The site on RelE, a bacterial addiction module toxin, poses a problem of mixed chemistry. Arginines crowd its strands and loops, interspersed with glutamates and hydrophobic side chains, so a nanobody must accommodate both signs of charge while covering the nonpolar surface between them.

Target: MAWKVEYKQGVLKDVSGLDRQVQRRLKKFIEELSQQDDPRLKGKALRGAERLWRYRVDDYRIVCEILDQTITIYVIRIGHRKDIYL

Starting nanobody: QVQLQESGGGLVQAGGSLRLSCAASGSTDGIVAMGWYRQAPGKQREFVAISMARGNEYAGSVKGRFTISRDNAKNTVYLQMNSLEPEDTAVYYCNVILVFDDYWGQGTQVTVSA

Predicted starting complex, target first:
């Protein structure tokens, strides 16, 4: 069963400014994540919260809320390890 | 570089209420969540509540008694604590979560007497 992927305002714009190879890697990761029975298994829970999860793709981190009621992965932010302005 | 200012702690009798506040300043643009944690003497810091983009989450021990809310214009998170019990006695910490880092307040003491 596939999870729906939604993006918080501005996330897709920020990704569009990245190198195309990086965009493909992030897109592939998110697509693979959406096909998991439990997308939490690929990431790490933040601060003990059940719905807030962080994922690692190279030097990038992806923060999502995992919404069981709507079977939705809501992407909140994508950031570069050494760049706090992404 | 986020600075946190907590307030609202104190001494209260069992059954009473307190409201905690935490104002964030500095580089607040990257904040993905704001929340509250607590630490009683001799125990590990534990999750209390968190405010996220699509809702809030509570620890089971406080659900129904505590309410988290957020004023995004002021970058301030609140914790309304009702029906307080002596077991709620702890230092309460504001936590602000960004993508790679998080920040902690200095903590505010909440003491609930029988």

Residues are numbered sequentially along each chain, without an antibody numbering scheme. All structures here are computed models, and every binding outcome is a prediction drawn from them, not a measurement. Each mutant is compared with the parent, the best design so far.

## Mutant 1: G30L

With G30L introduced, predicted affinity falls sharply. The binder's Gly30, in CDR1, only grazes target Arg77, and the leucine version yields no reliable bound model. The loop may need glycine's flexibility or lack of bulk. The parent stays.

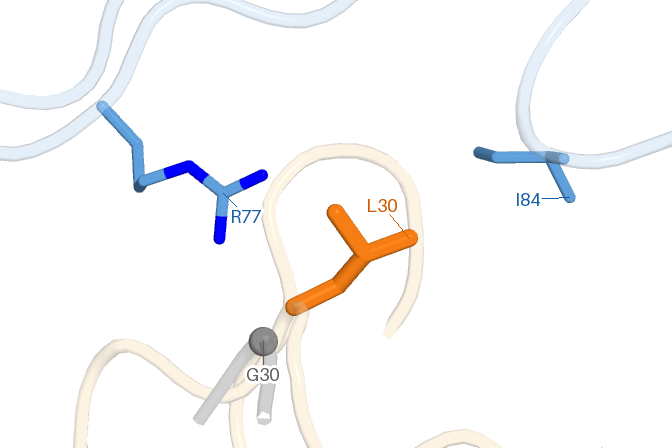
G30L near target Arg77 and Ile84, with the old side chain gray, the new one orange and target residues blue. These views use one predicted model apiece and draw its polar contacts as dashes; the text goes by what most predictions agree on, which may be fewer bonds.

## Mutant 2: I50V

Tried I50V; binding drops, per model. In CDR2, Ile50 rests against target Ala49, which the shorter valine scarcely reaches. The binder's Ile97 also loses target Arg47. Isoleucine's extra carbon probably fills useful space, and it is retained.

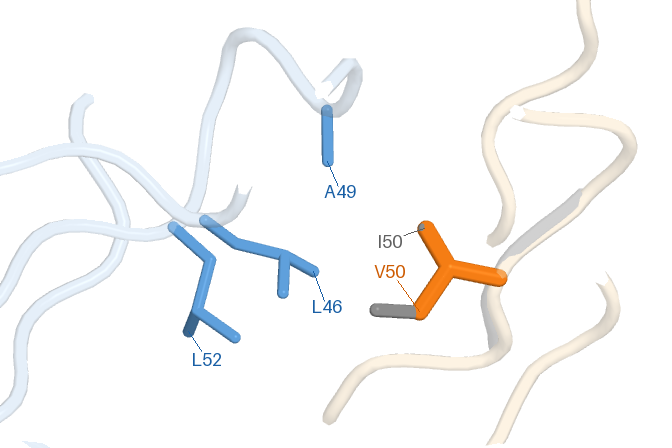
I50V with target Leu46, Ala49 and Leu52.

## Mutant 3: N56T, E57N, F100Y

The call for N56T, E57N and F100Y together: predicted binding is about flat. In CDR2, Thr56 gives up the backbone hydrogen bond to target Arg51. Asn57 relieves a like-charge pairing with target Glu50 but forfeits the glutamate's packing and its hydrogen bonds to the target backbone. In CDR3, Tyr100 keeps target Arg61 and Arg81 while losing Gly79 and His80. Gains and losses may cancel, and the parent is unchanged.

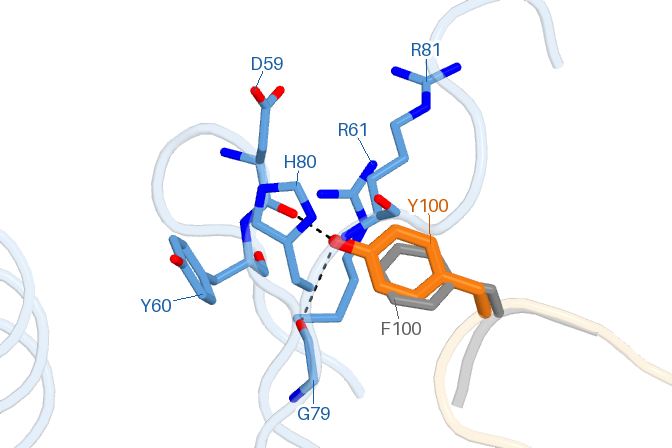
F100Y with target Arg61, Gly79, His80 and Arg81.

## Mutant 4: V32F

With V32F introduced, modeled affinity falls steeply. Val32 of CDR1 sits against target Ile76 and Arg77, whereas phenylalanine gives no dependable complex. The ring is plausibly too large for a space that suits a branched aliphatic group. The mutation is dropped.

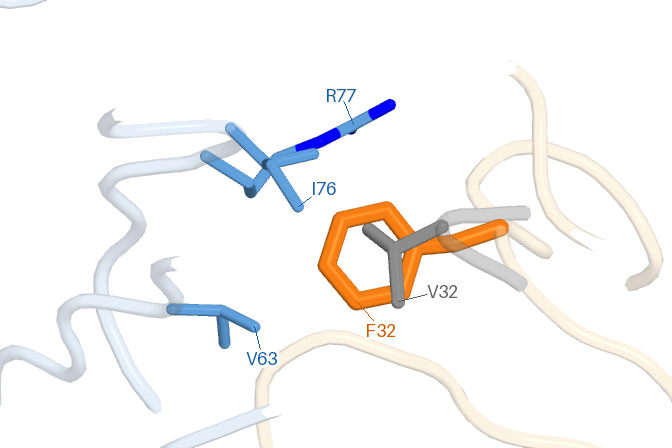
V32F with target Val63, Ile76 and Arg77.

## Mutant 5: D102T

Tried D102T; binding drops heavily, per model. Asp102 in CDR3 forms a salt bridge with target Arg47, which neutral threonine cannot reproduce. The mutant has no convincing placement on the target, suggesting that this charge pair is an anchor. Aspartate stays.

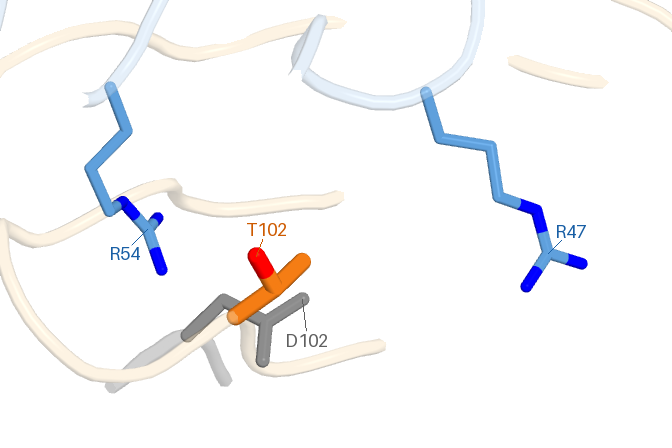
D102T with target Arg47 and Arg54.

## Mutant 6: I97Y

For I97Y, the computed call is that binding is far down. Ile97 of CDR3 lies against target Arg47, as do the framework's Tyr37 and Trp104. With tyrosine, the model cannot settle on a bound arrangement, perhaps because another ring overcrowds this cluster. The parent stands.

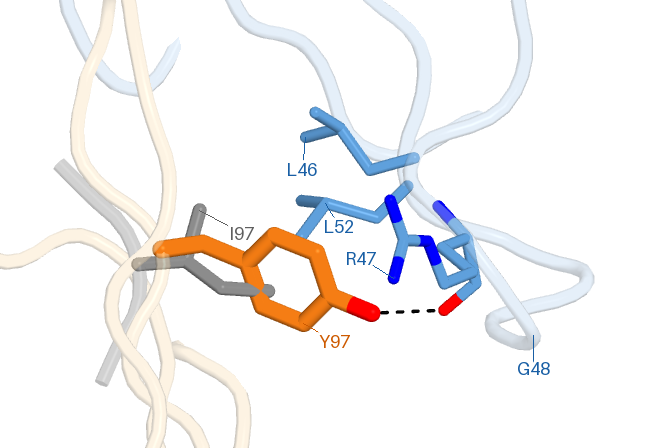
I97Y with target Leu46, Arg47, Gly48 and Leu52.

## Mutant 7: D101N

With D101N introduced, predicted affinity rises. Neither aspartate nor asparagine at this CDR3 position touches the target consistently, so contacts do not explain the gain. Removing the charge might alter the loop's preferred shape. This mutant becomes the parent.

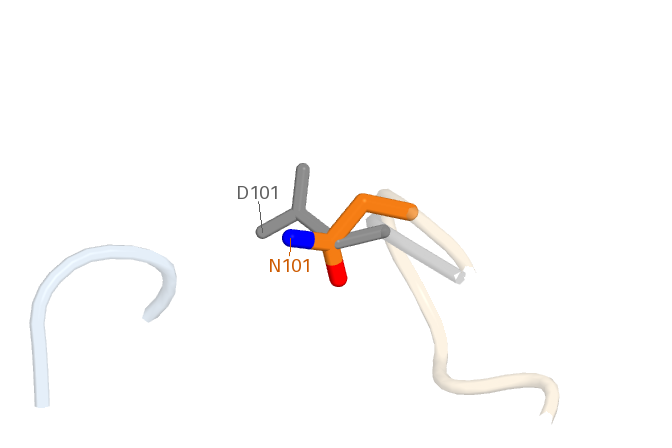
D101N, with no target residue close enough to be drawn.

## Mutant 8: A53D

Tried A53D; binding rises, per model. Ala53 in CDR2 touches target Lys8 and hydrogen-bonds through its backbone to target Glu65. Aspartate keeps both, adds a salt bridge to Lys8, and packs against and hydrogen-bonds to target Tyr74. The carboxylate appears well matched to these two donors. A53D joins D101N in the parent.

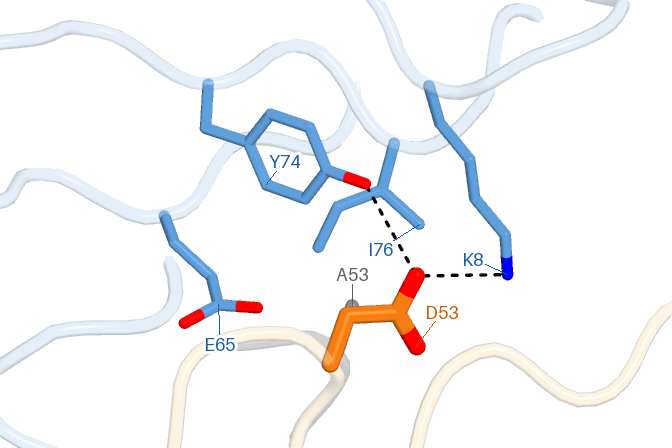
A53D with target Lys8, Glu65, Tyr74 and Ile76.

## Mutant 9: F100Y

The call for F100Y alone: predicted binding is essentially level. Phe100 lies against target Arg61, Gly79, His80, Arg81 and Ile84. Tyrosine keeps all but Gly79 and adds hydrogen bonds to Arg61 and the backbones of target Asp59 and Arg81. These may only repay the cost of stripping water from the hydroxyl. The parent keeps phenylalanine.

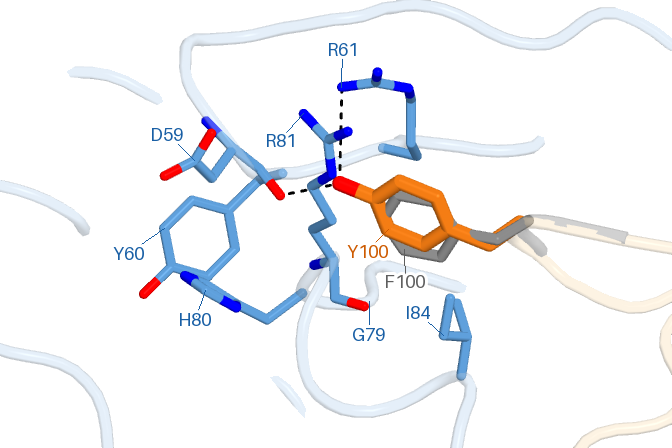
F100Y with target Asp59, Arg61, His80, Arg81 and Ile84.

## Mutant 10: M52H

With M52H introduced, expected affinity falls a long way. Met52 in CDR2 fits against target Arg51, Leu52 and Glu65. Histidine touches the same residues and even hydrogen-bonds to Glu65, but the binder's Asp53 loses its backbone bond to that glutamate, and Ile97 shifts from target Arg47 to Leu46. A rigid polar ring may fit less well than flexible methionine, which stays.

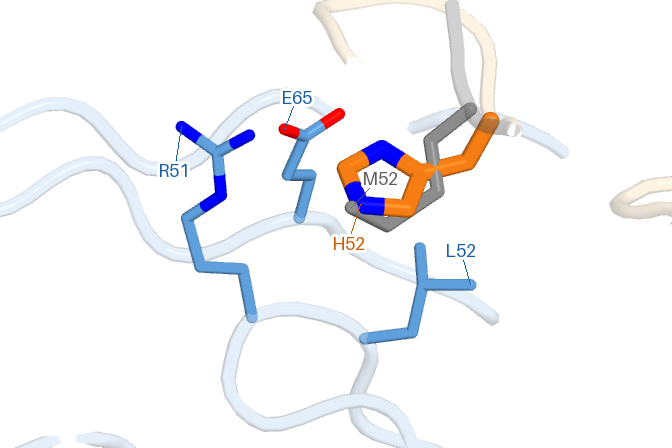
M52H with target Arg51, Leu52 and Glu65.

## Mutant 11: R54S

Tried R54S; binding drops, per model. The binder's Arg54, in CDR2, forms a salt bridge with target Glu6 and lies along target Glu65, Leu67 and Tyr74. Serine hydrogen-bonds to target Arg51 and Glu65 and still touches Leu67, but loses the salt bridge and the remaining packing. Both charge and length seem useful, and arginine is kept.

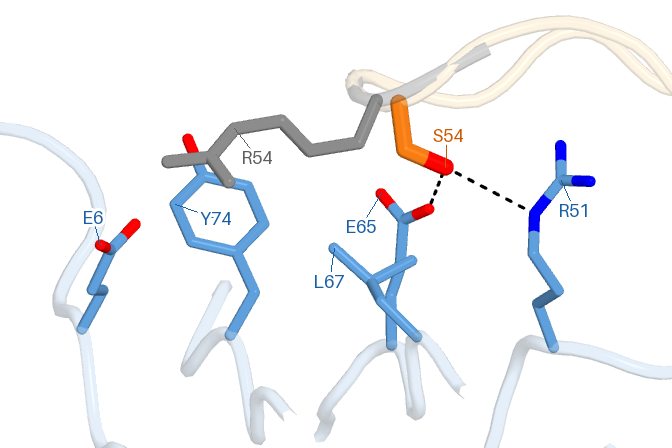
R54S with target Glu6, Arg51, Glu65, Leu67 and Tyr74.

## Mutant 12: R54Y, E57P, F100L

For R54Y, E57P and F100L combined, the modeled call is that binding is sharply down. Tyr54 replaces the salt bridge to target Glu6 with a hydrogen bond. Pro57 cannot make the glutamate's hydrogen bonds to the backbones of target Glu50 and Arg51, and Leu100 no longer covers target Gly79 or His80. The binder's Tyr37 and Asn56 also lose hydrogen bonds. The cost cannot be assigned to one mutation, and none is kept.

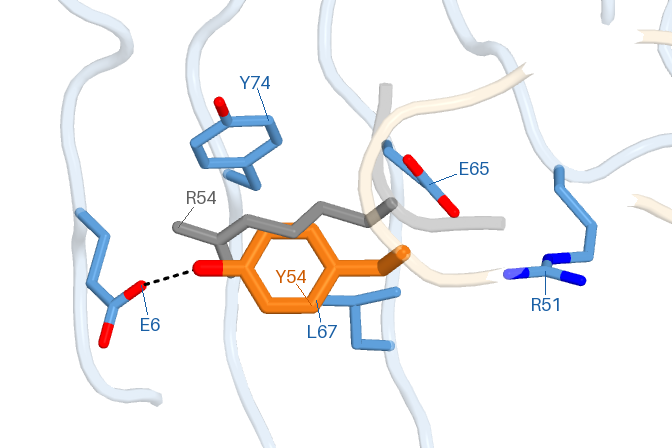
R54Y with target Glu6, Arg51, Glu65, Leu67 and Tyr74.

## Mutant 13: V32I, L98Y, F100Y

With V32I, L98Y and F100Y introduced, predicted affinity rises. Ile32 retains valine's contacts with target Val63, Ile76 and Arg77. In CDR3, where Leu98 has no lasting contact, Tyr98 meets the target's C-terminal Tyr85 and Leu86. Tyr100 covers less than phenylalanine, keeping target Arg61 and Arg81, but its backbone hydrogen-bonds to the target's Arg54.

Elsewhere, the binder's Val2 and Ser27 reach target Tyr85, and the Gly30 backbone bonds to target Arg77. Engaging the target's tail is a plausible source of the gain, though this mutant cannot separate the mutations. All three enter the parent.

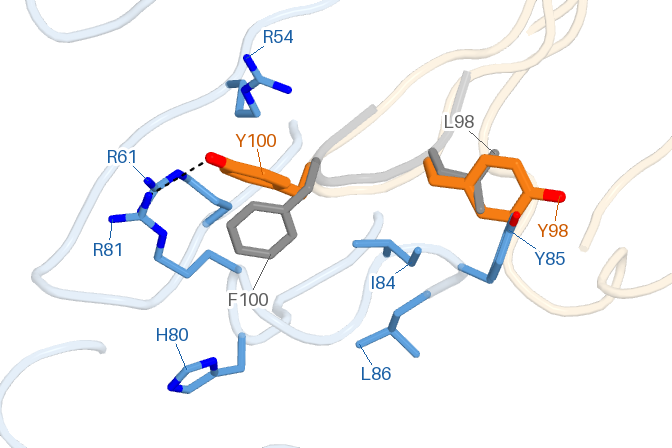
F100Y and L98Y with target Arg54, Arg61, Arg81, Tyr85 and Leu86.

## Mutant 14: T28V

Tried T28V; binding holds about steady, per model. Neither side chain at this CDR1 position maintains contact with the target, so exchanging a hydroxyl for a methyl probably matters little. Threonine remains.

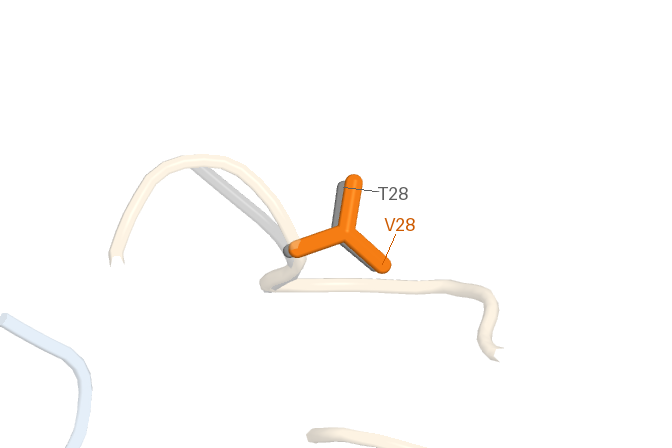
T28V, with no target residue near enough to be drawn.

## Mutant 15: Y98F

The call for Y98F: predicted binding is down. Phenylalanine fails to hold tyrosine's contacts with target Tyr85 and Leu86, and the binder's Tyr103 loses its hydrogen bond to the backbone of target Ile84. Only the hydroxyl is removed, so it may help position the ring, although no hydrogen bond from it to the target is seen. Tyrosine stays.

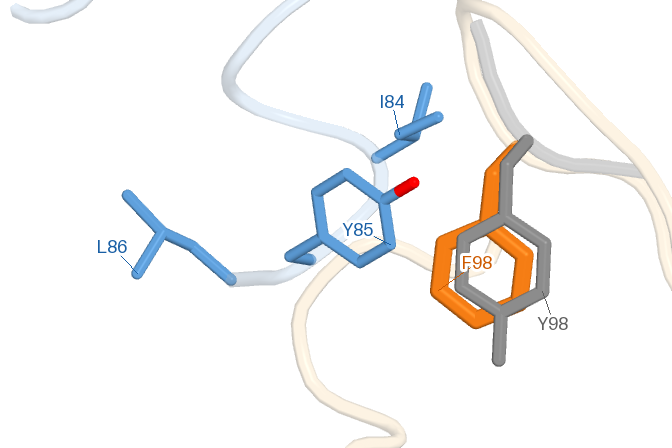
Y98F with target Ile84, Tyr85 and Leu86.

## Mutant 16: Y98R

With Y98R introduced, computed affinity falls markedly. Arginine loses target Tyr85 and only brushes Leu86. The binder's Val2 and Ser27 also release Tyr85, and Gly30 loses its bond to target Arg77; added contacts from Tyr100 do not make up for this. A flexible cation is probably a poor support for the tail on this arginine-rich surface. The parent is retained.

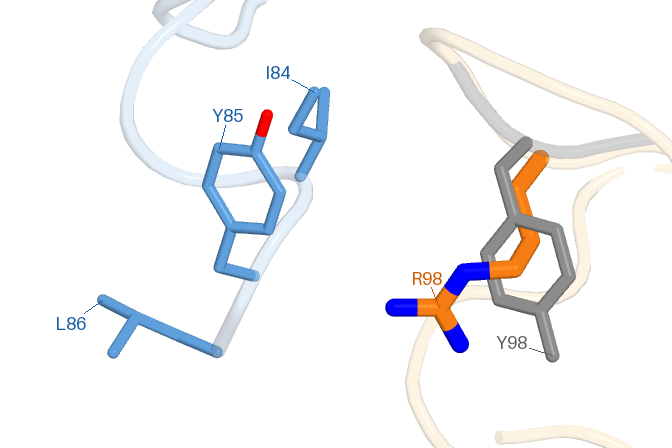
Y98R with target Ile84, Tyr85 and Leu86.

## What this target wants

The best design is mutant 13, carrying V32I, A53D, L98Y, F100Y and D101N. It is predicted to bind far better than the starting nanobody, with a confidently modeled interface.

Final nanobody: QVQLQESGGGLVQAGGSLRLSCAASGSTDGIIAMGWYRQAPGKQREFVAISMDRGNEYAGSVKGRFTISRDNAKNTVYLQMNSLEPEDTAVYYCNVIYVYNDYWGQGTQVTVSA

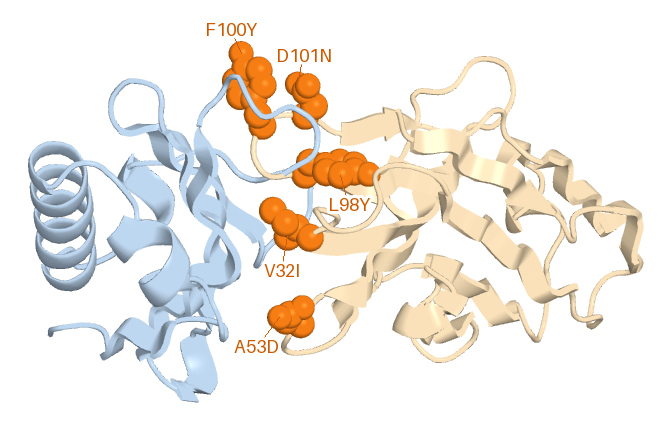
The final complex, with the target pale blue, the binder pale orange and side chains that differ from the start as orange spheres.

The predictions favor charges matched to individual partners: binder Asp102 with target Arg47, Asp53 with target Lys8, and the binder's Arg54 with target Glu6. At binder position 101 they prefer neutral asparagine to aspartate, for unclear reasons, although it touches target Ile84 in the final model.

For packing, they favor binder Ile50 against target Ala49, Met52 against target Leu52, Ile97 beside target Leu46 and Arg47, and valine or isoleucine at 32 against target Ile76 and Arg77. Binder position 98 does best with tyrosine facing the target's tail, while position 100 accepts either phenylalanine or tyrosine against target Arg61 and Arg81.

The models argue against replacing the binder's Gly30 with a bulky residue, putting rings at 32, 52 or 97, shortening 50 or 54, and neutralizing 102. Added hydrogen bonds alone do not ensure better predicted binding, particularly when neighboring contacts are lost.